# Designing a minibinder for a TLP18.3/Psb32/MOLO-1 protein

The target is the TLP18.3, Psb32 and MOLO-1 founding protein of phosphatase from Microlunatus.

Target sequence: MSAGELVPASTAKPDLTDPFRPVHGTGPLTPYEIDRIERVIRYARQNSGLDYSVLIGQTEPDSRAYARRLHAALPDPDHTVLVFVDLGSRVLEIVTGVAATRVLGDNECRLAAATMQSNFVAHDLAGGLTAGIQQLATAATPAPTLHLSDKPY

Starting binder: SEEEEEEELEAMGLGEEGAGNIPITIIQVLPPKHLKRAIRRLKRIYRIAKRRYKKSKNKRVRKYLRRLIRWARRYIRVYKRLLKIVEQ

Modelled complex:
């Protein structure tokens, strides 16, 4: 049975081919760019222990409040860093959950936002997202941990 | 039986390597139609996973399907919340 159906790429609905990957929708990022950013997010999560989500859409007038509402709707908001982008309004918001804020302060988010914005003005949306997320993850990655029984050196 | 079921999951890319992927990473263009399509897809995944879970006797398959059911239910809820925000 299953051996005779080796990866039928032309199946009408490959709904279970990658059940853990969210539906991306159609937008400004190509499939290649999406794969690139998802790889960066996967490594960022592994290294920092935080979740990183990118939402691209249209904001309402108070973009920070709107981004916070979007962030609160995510599956684990306390440990999630949301990067919200509205290309039409040229809005970029970075929202950190309570646990994330303990390792990513306002300075780290401001620096990552500057990195993203400089790439966005150069028309490199994927480059900005990858560089900014890597920067956030590095800032959130703990230094080598010293156990109470361990000597520093 | 159990071997056939595990082989079927592997053929669908749902073996050990395919499990444990990232939850929500990227959602492009938050218009209601894209979120509605995502919800419909998740509901289909949920229904299929529940049906297979009720039929399966394989411990590994059942464990995987339970994770998939929980994941799909959680994300249906998430996307419905996002849709409500976008549609207001």
């Amino acid at each position: 049975m299953s051996a005779g159906e080796l990866v039928p790429a032309s199946t009408a609905k490959p709904d279970l081919t990658d059940p853990f990957r969210p539906v991306h929708g159609t937008g400004p990022l190509t499939p290649y760019e999406i794969d690139r950013i998802e790889r960066v997010i996967r490594y960022a999560r592994q290294n920092s222990g935080l979740d990183y989500s990118v939402l691209i859409g249209q904001t309402e007038p108070d973009s920070r409040a709107y981004a916070r509402r979007l962030h609160a709707a995510l599956p684990d908001p306390d440990h999630t860093v949301l990067v919200f982008v509205d290309l039409g309004s040229r809005v970029l918001e970075i929202v950190t959950g309570v646990a994330a804020t303990r390792v990513l302060g306002d300075n780290e988010c401001r620096l990552a936002a500057a990195t993203m914005q400089s790439n966005f003005v150069a028309h490199d949306l994927a480059g900005g997202l990858t560089a900014g997320i890597q920067q956030l993850a590095t800032a959130a990655t703990p230094a080598p941990t010293l156990h109470l029984s361990d000597k520093p050196y | 039986s159990e071997e056939e079921e595990e082989e079927e999951l592997e053929a669908m890319g749902l073996g050990e390597e395919g499990a444990g992927n990232i939850p929500i990473t990227i959602i492009q263009v938050l218009p209601p139609k894209h979120l509605k399509r995502a919800i419909r897809r998740l509901k289909r995944i949920y229904r299929i996973a529940k049906r297979r879970y009720k039929k399966s006797k394989n411990k590994r398959v059942r464990k995987y399907l339970r994770r998939l059911i929980r994941w799909a239910r959680r994300y249906i809820r998430v996307y419905k919340r996002l849709l409500k925000i976008v549609e207001q």

Every structure and binding outcome here is predicted from a model, not measured.

## The strand and the helix 3 face

Problem: The binder's Val29 makes a backbone hydrogen bond with target Ile56, and its Leu82 rests against target Leu70 and Ala73. What do V29S and L82W do?

Solution: The mutant is predicted to bind more weakly and is dropped. Trp82 packs against target Leu55, Leu70 and Leu74, but Ser29 loses the backbone bond. Weaker strand pairing or tryptophan's bulk could be responsible.

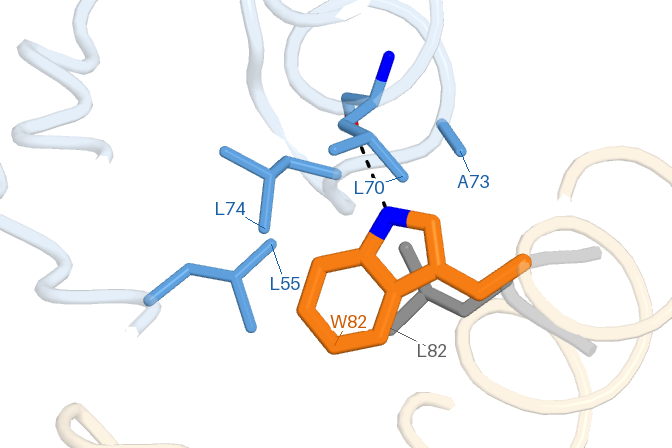
L82W beside target Leu55, Leu70, Ala73 and Leu74, with the old side chain gray, the new orange and the target blue. Dashes in these pictures mark polar contacts in a single prediction; the text follows the consensus of the predictions, so the two can differ.

Problem: Binder Gln28 bonds to the backbones of target His24 and Leu29, while binder Ala38 touches target Val23. How does Q28A with A38T fare?

Solution: The modelled interface improves, making this the working design. Binder Ala28 pairs its backbone with target Val54 and Ile56, and binder Ile26 leaves target Ile34 and Ile37 to bond with Ser53 and Val54. Thr38 only grazes the target. The strand seems to slide into a more favorable register, though neither edit can be credited alone.

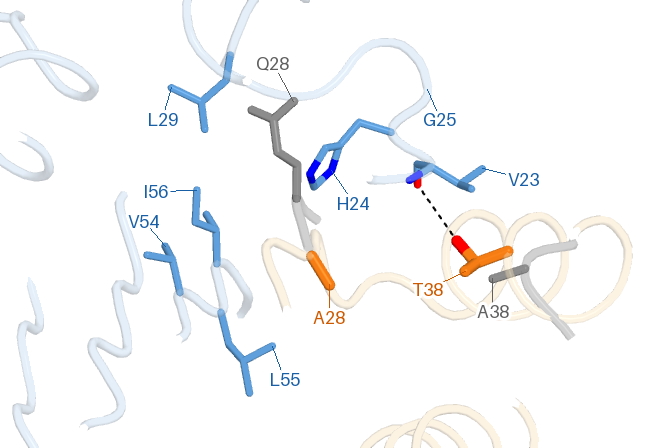
Q28A and A38T near target Val23, His24, Val54 and Ile56.

Problem: In binder helix 3, Val78 packs against target Pro75 and Val86 brushes target Tyr66. What follows from V78Y and V86L?

Solution: Predicted binding is far weaker, so both are discarded. No reliable pose emerges. Both side chains grow and may crowd the helix off the target.

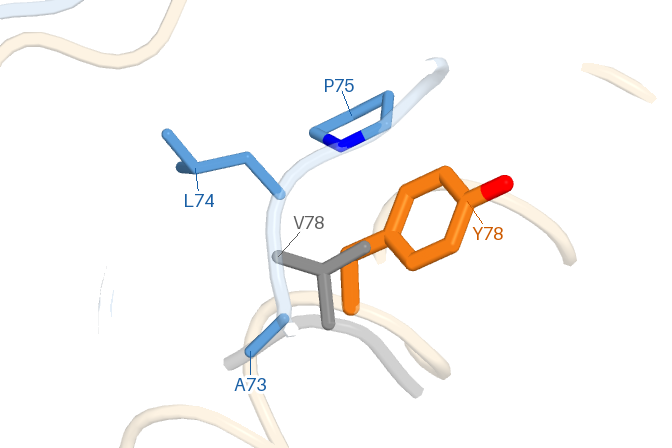
V78Y with target Ala73, Leu74 and Pro75.

Problem: Binder Ile48 has no stable target contact, and binder Tyr75 leans on target Pro75. Do I48V and Y75L matter?

Solution: They are predicted to be harmless, and the working design stands. The pose shifts and neither new residue holds a contact, suggesting the tyrosine's contribution is dispensable.

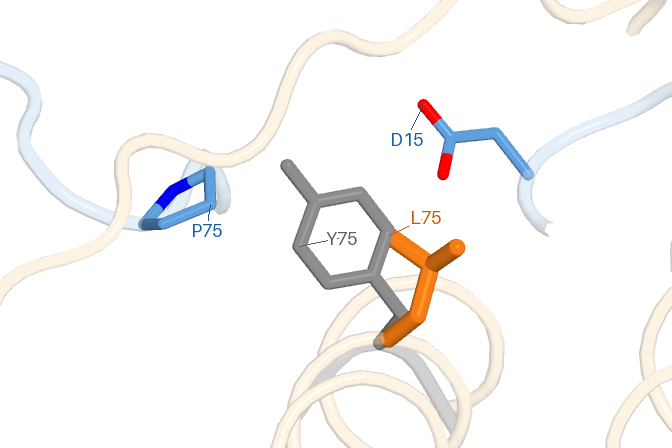
Y75L with target Asp15 and Pro75.

Problem: Binder Ala28 pairs with target Val54 and Ile56, while binder Tyr64 skims target Phe20. What about A28G with Y64H?

Solution: The modelled interface deteriorates, and the mutant is set aside. Gly28 keeps both backbone bonds, and His64 has no steady partner. Glycine's flexibility may make the strand costlier to order, but Y64H could also contribute.

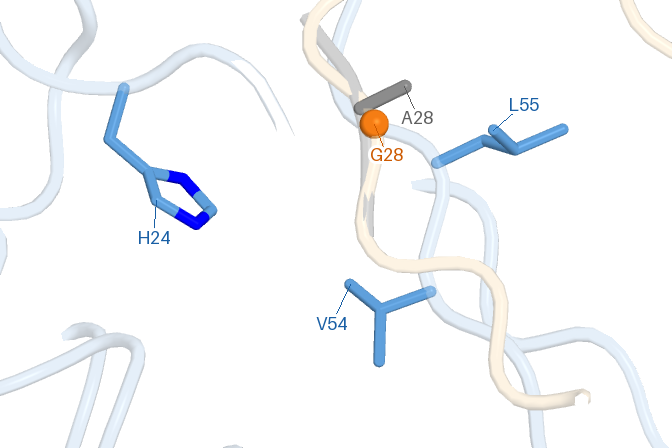
A28G with target His24, Val54 and Leu55.

Problem: Binder Leu68 contacts target Phe20, and binder Tyr75 contacts target Pro75. How do L68E and Y75F compare with the working design?

Solution: Predicted binding is about the same, and neither is kept. Both contacts fade as the pose shifts, so they are probably peripheral.

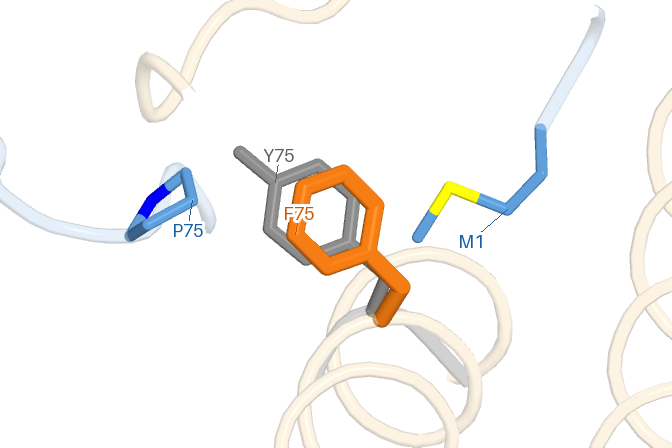
Y75F with target Met1 and Pro75.

Problem: Y75I replaces the binder's tyrosine on target Pro75, and V86F replaces its valine grazing target Tyr66. What happens?

Solution: This mutant is predicted to bind far more weakly and is rejected. Binder Phe86 reaches target Leu70, binder Leu30 loses that contact, and Ile75 has no steady partner. Since position 75 tolerates leucine and phenylalanine, bulk at 86 is the likelier cause, although it is never tested alone.

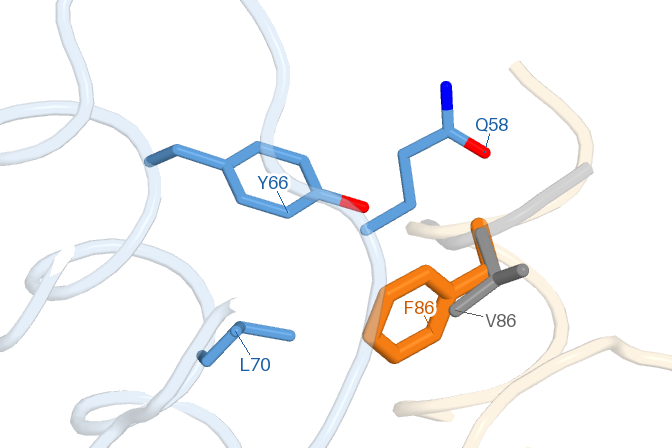
V86F with target Gln58, Tyr66 and Leu70.

## The loop before the strand and the interface rim

Problem: Binder Ile24 lies against target Arg45 and Asp51, and binder Val29 against target Pro28. What is the effect of I24F and V29A?

Solution: The modelled interface holds level, so the working design stays. Phe24 makes no stable contact and Ala29 just brushes target Ile56. Neither original side chain appears essential in this register.

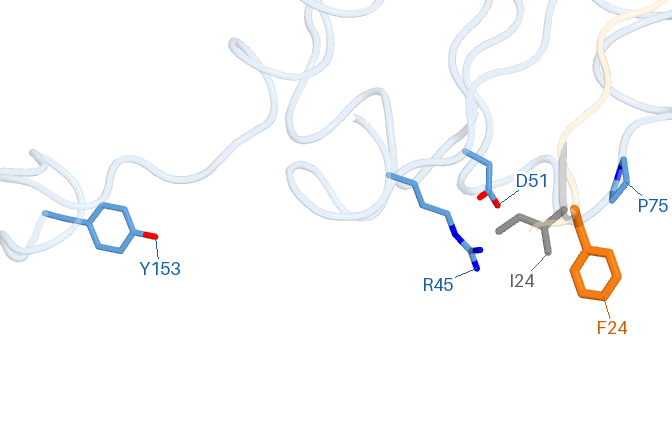
I24F with target Arg45, Asp51, Pro75 and Tyr153.

Problem: Binder Met12 lacks a steady contact, while binder Arg74 packs on target Pro75 and hydrogen-bonds to its backbone. How do M12A and R74Y fare?

Solution: They are predicted to be harmless but are not adopted. Tyr74 keeps the packing without the bond, which suggests the bond adds little. Ala12 has no steady contact either.

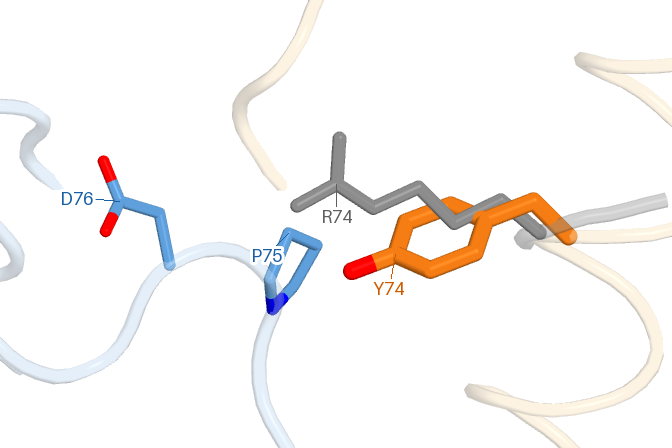
R74Y with target Pro75 and Asp76.

Problem: Binder Ala19 has no regular partner, and binder Ile24 touches target Arg45 and Asp51. What comes of A19E with I24F?

Solution: Predicted binding hardly moves, and both are left behind. Glu19 finds no partner, and Phe24 only skims target Arg45, Asp51 and Pro75. A larger hydrophobic group seems to offer little beside these charges.

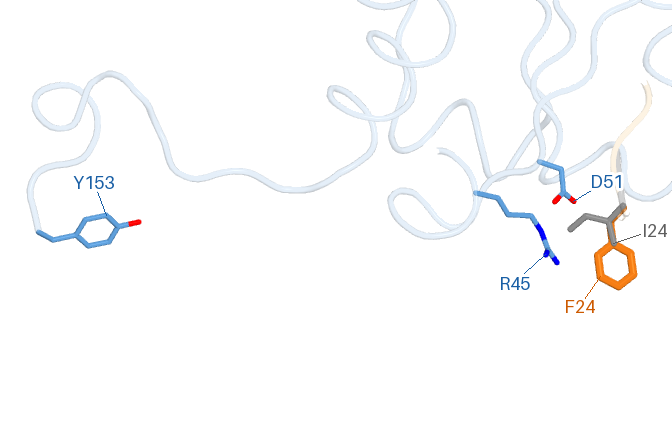
I24F with target Arg45, Asp51 and Tyr153.

Problem: Binder Leu14 touches target Leu16, and binder Arg81 packs on target Ala73 and bonds to its backbone. What do L14Y and R81N change?

Solution: The modelled interface is comparable, leaving the working design in place. Tyr14 loses its contact and the shorter Asn81 barely reaches Ala73. Binder Leu42 gains target Pro19, perhaps compensating.

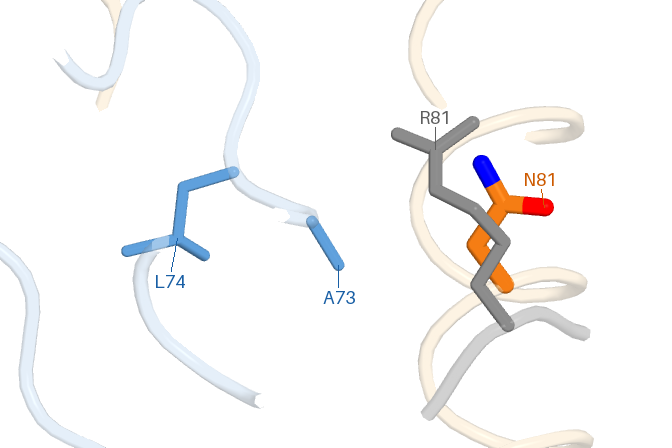
R81N with target Ala73 and Leu74.

Problem: L14W alters the binder's contact with target Leu16, and I48L alters a helix 2 residue with no steady partner. What results?

Solution: The pair is predicted to be harmless and is not retained. Neither new residue settles on the target, consistent with both lying outside the core interface.

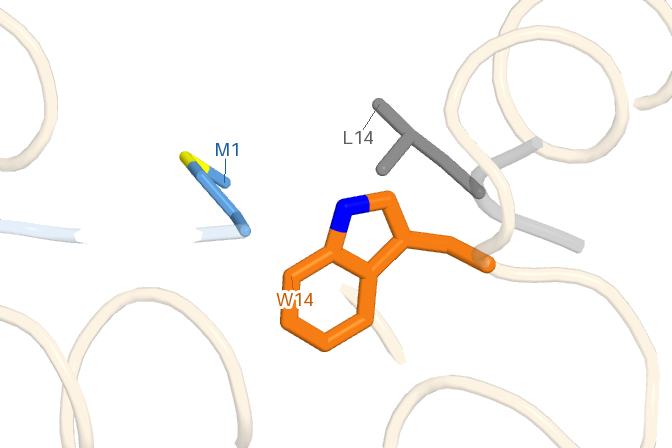
L14W with target Met1, the old binder overlaid on the new pose.

## The hydrophobic patch and the strand's flanks

Problem: Binder Leu82 packs against target Leu55 and Ala73, while binder Ile48 makes no lasting contact. How does I48V with L82I perform?

Solution: Predicted binding is similar, so the working design remains. Ile82 lightly touches target Leu70, Ala73 and Leu74, and Val48 meets target Pro14. New helix 2 contacts may offset the looser packing at 82.

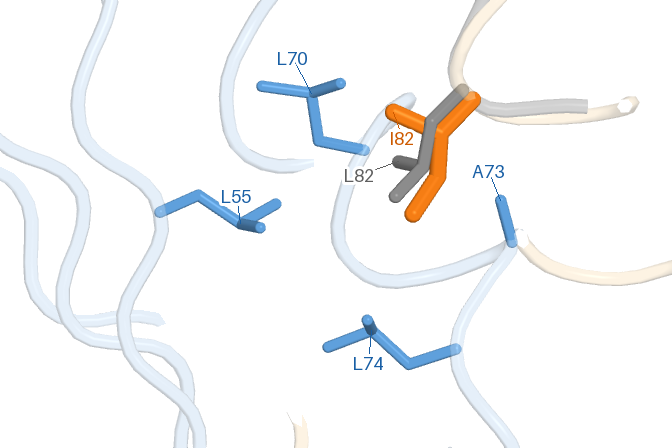
L82I with target Leu55, Leu70, Ala73 and Leu74.

Problem: Binder Met12 has no stable partner, and binder Leu14 rests on target Leu16. What do M12P and L14F bring?

Solution: The modelled interface scarcely changes in quality, and neither is carried forward. The pose shifts, with both new residues lacking steady contacts. Even helix-breaking proline is tolerated, so this region probably contributes little.

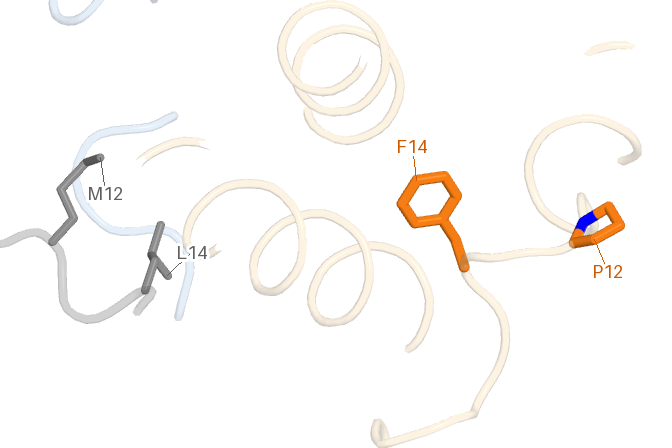
L14F and M12P, the old binder overlaid on the new pose, with no target residue near enough to draw.

Problem: Binder Ile24 contacts target Arg45 and Asp51, and binder Thr25 contacts target Ile41, Asp51 and Tyr52. What do I24H and T25S do?

Solution: The mutant is predicted to bind more tightly and becomes the working design. His24 keeps target Arg45, while Ser25 only grazes target Ile41, Tyr52 and Ser53. The contacts do not explain the gain, though a more polar loop may suit this charged edge.

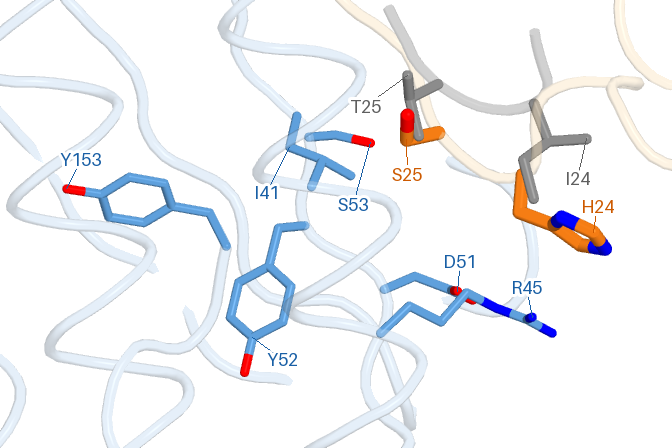
I24H and T25S with target Ile41, Arg45, Asp51, Tyr52 and Ser53.

Problem: Binder Leu30 nestles among target Leu55, Ile56, Gly57, Leu70 and Phe84 and pairs its backbone with Ile56. Binder Arg74 rests on target Pro75. How do L30R and R74F fare?

Solution: The modelled interface deteriorates sharply, and both are rejected. Phe74 still touches target Pro75, but Arg30 leaves the hydrophobic patch and bonds to target Gln58. Binder Ile26 loses its backbone bonds as the strand slips. Because tyrosine is tolerated at 74, putting a charge in place of Leu30 is the likely cause.

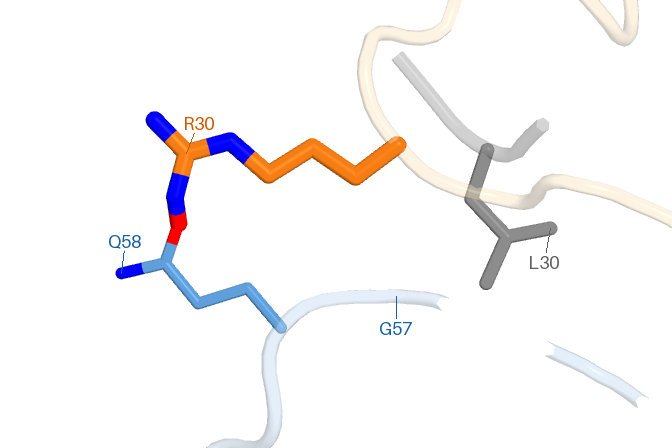
L30R with target Gly57 and Gln58, the old binder overlaid on the new pose.

## What the target wants

The best design carries Q28A, A38T, I24H and T25S and is predicted to bind more tightly than the starting binder.

Final sequence: SEEEEEEELEAMGLGEEGAGNIPHSIIAVLPPKHLKRTIRRLKRIYRIAKRRYKKSKNKRVRKYLRRLIRWARRYIRVYKRLLKIVEQ

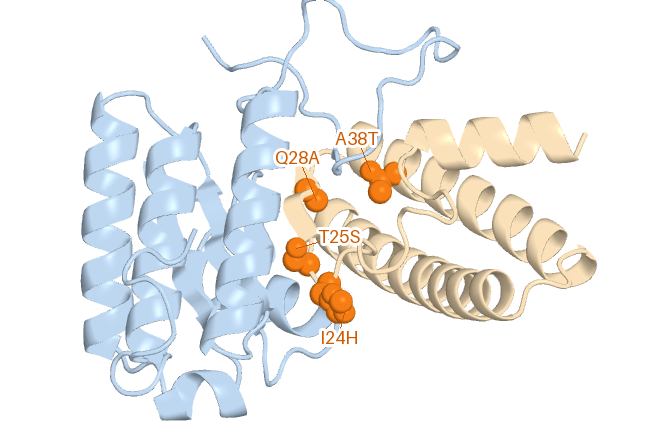
The final complex, with the target pale blue, the binder pale orange and the changed side chains as orange spheres.

The predictions favor a binder strand whose Ile26, Ala28 and Leu30 bond through their backbones to target Ser53, Val54 and Ile56. Hydrophobic side chains support it: binder Ile27 meets target Ile37 and Ile41, and binder Leu30 covers target Leu55, Leu70 and Phe84. Alanine at binder position 28 and polar residues at 24 and 25 belong to the favored combination.

On binder helix 3, the models favor moderately sized aliphatic residues at 78, 82 and 85, against target Tyr66, Leu70, Ala73, Leu74 and Pro75. Binder positions 12, 14, 48, 68, 74, 75 and 81 appear more permissive.

The predictions argue against charge at binder position 30, glycine at 28, serine at 29 in the starting register, and extra bulk at 78, 82 or 86. Each warning is an inference from paired edits.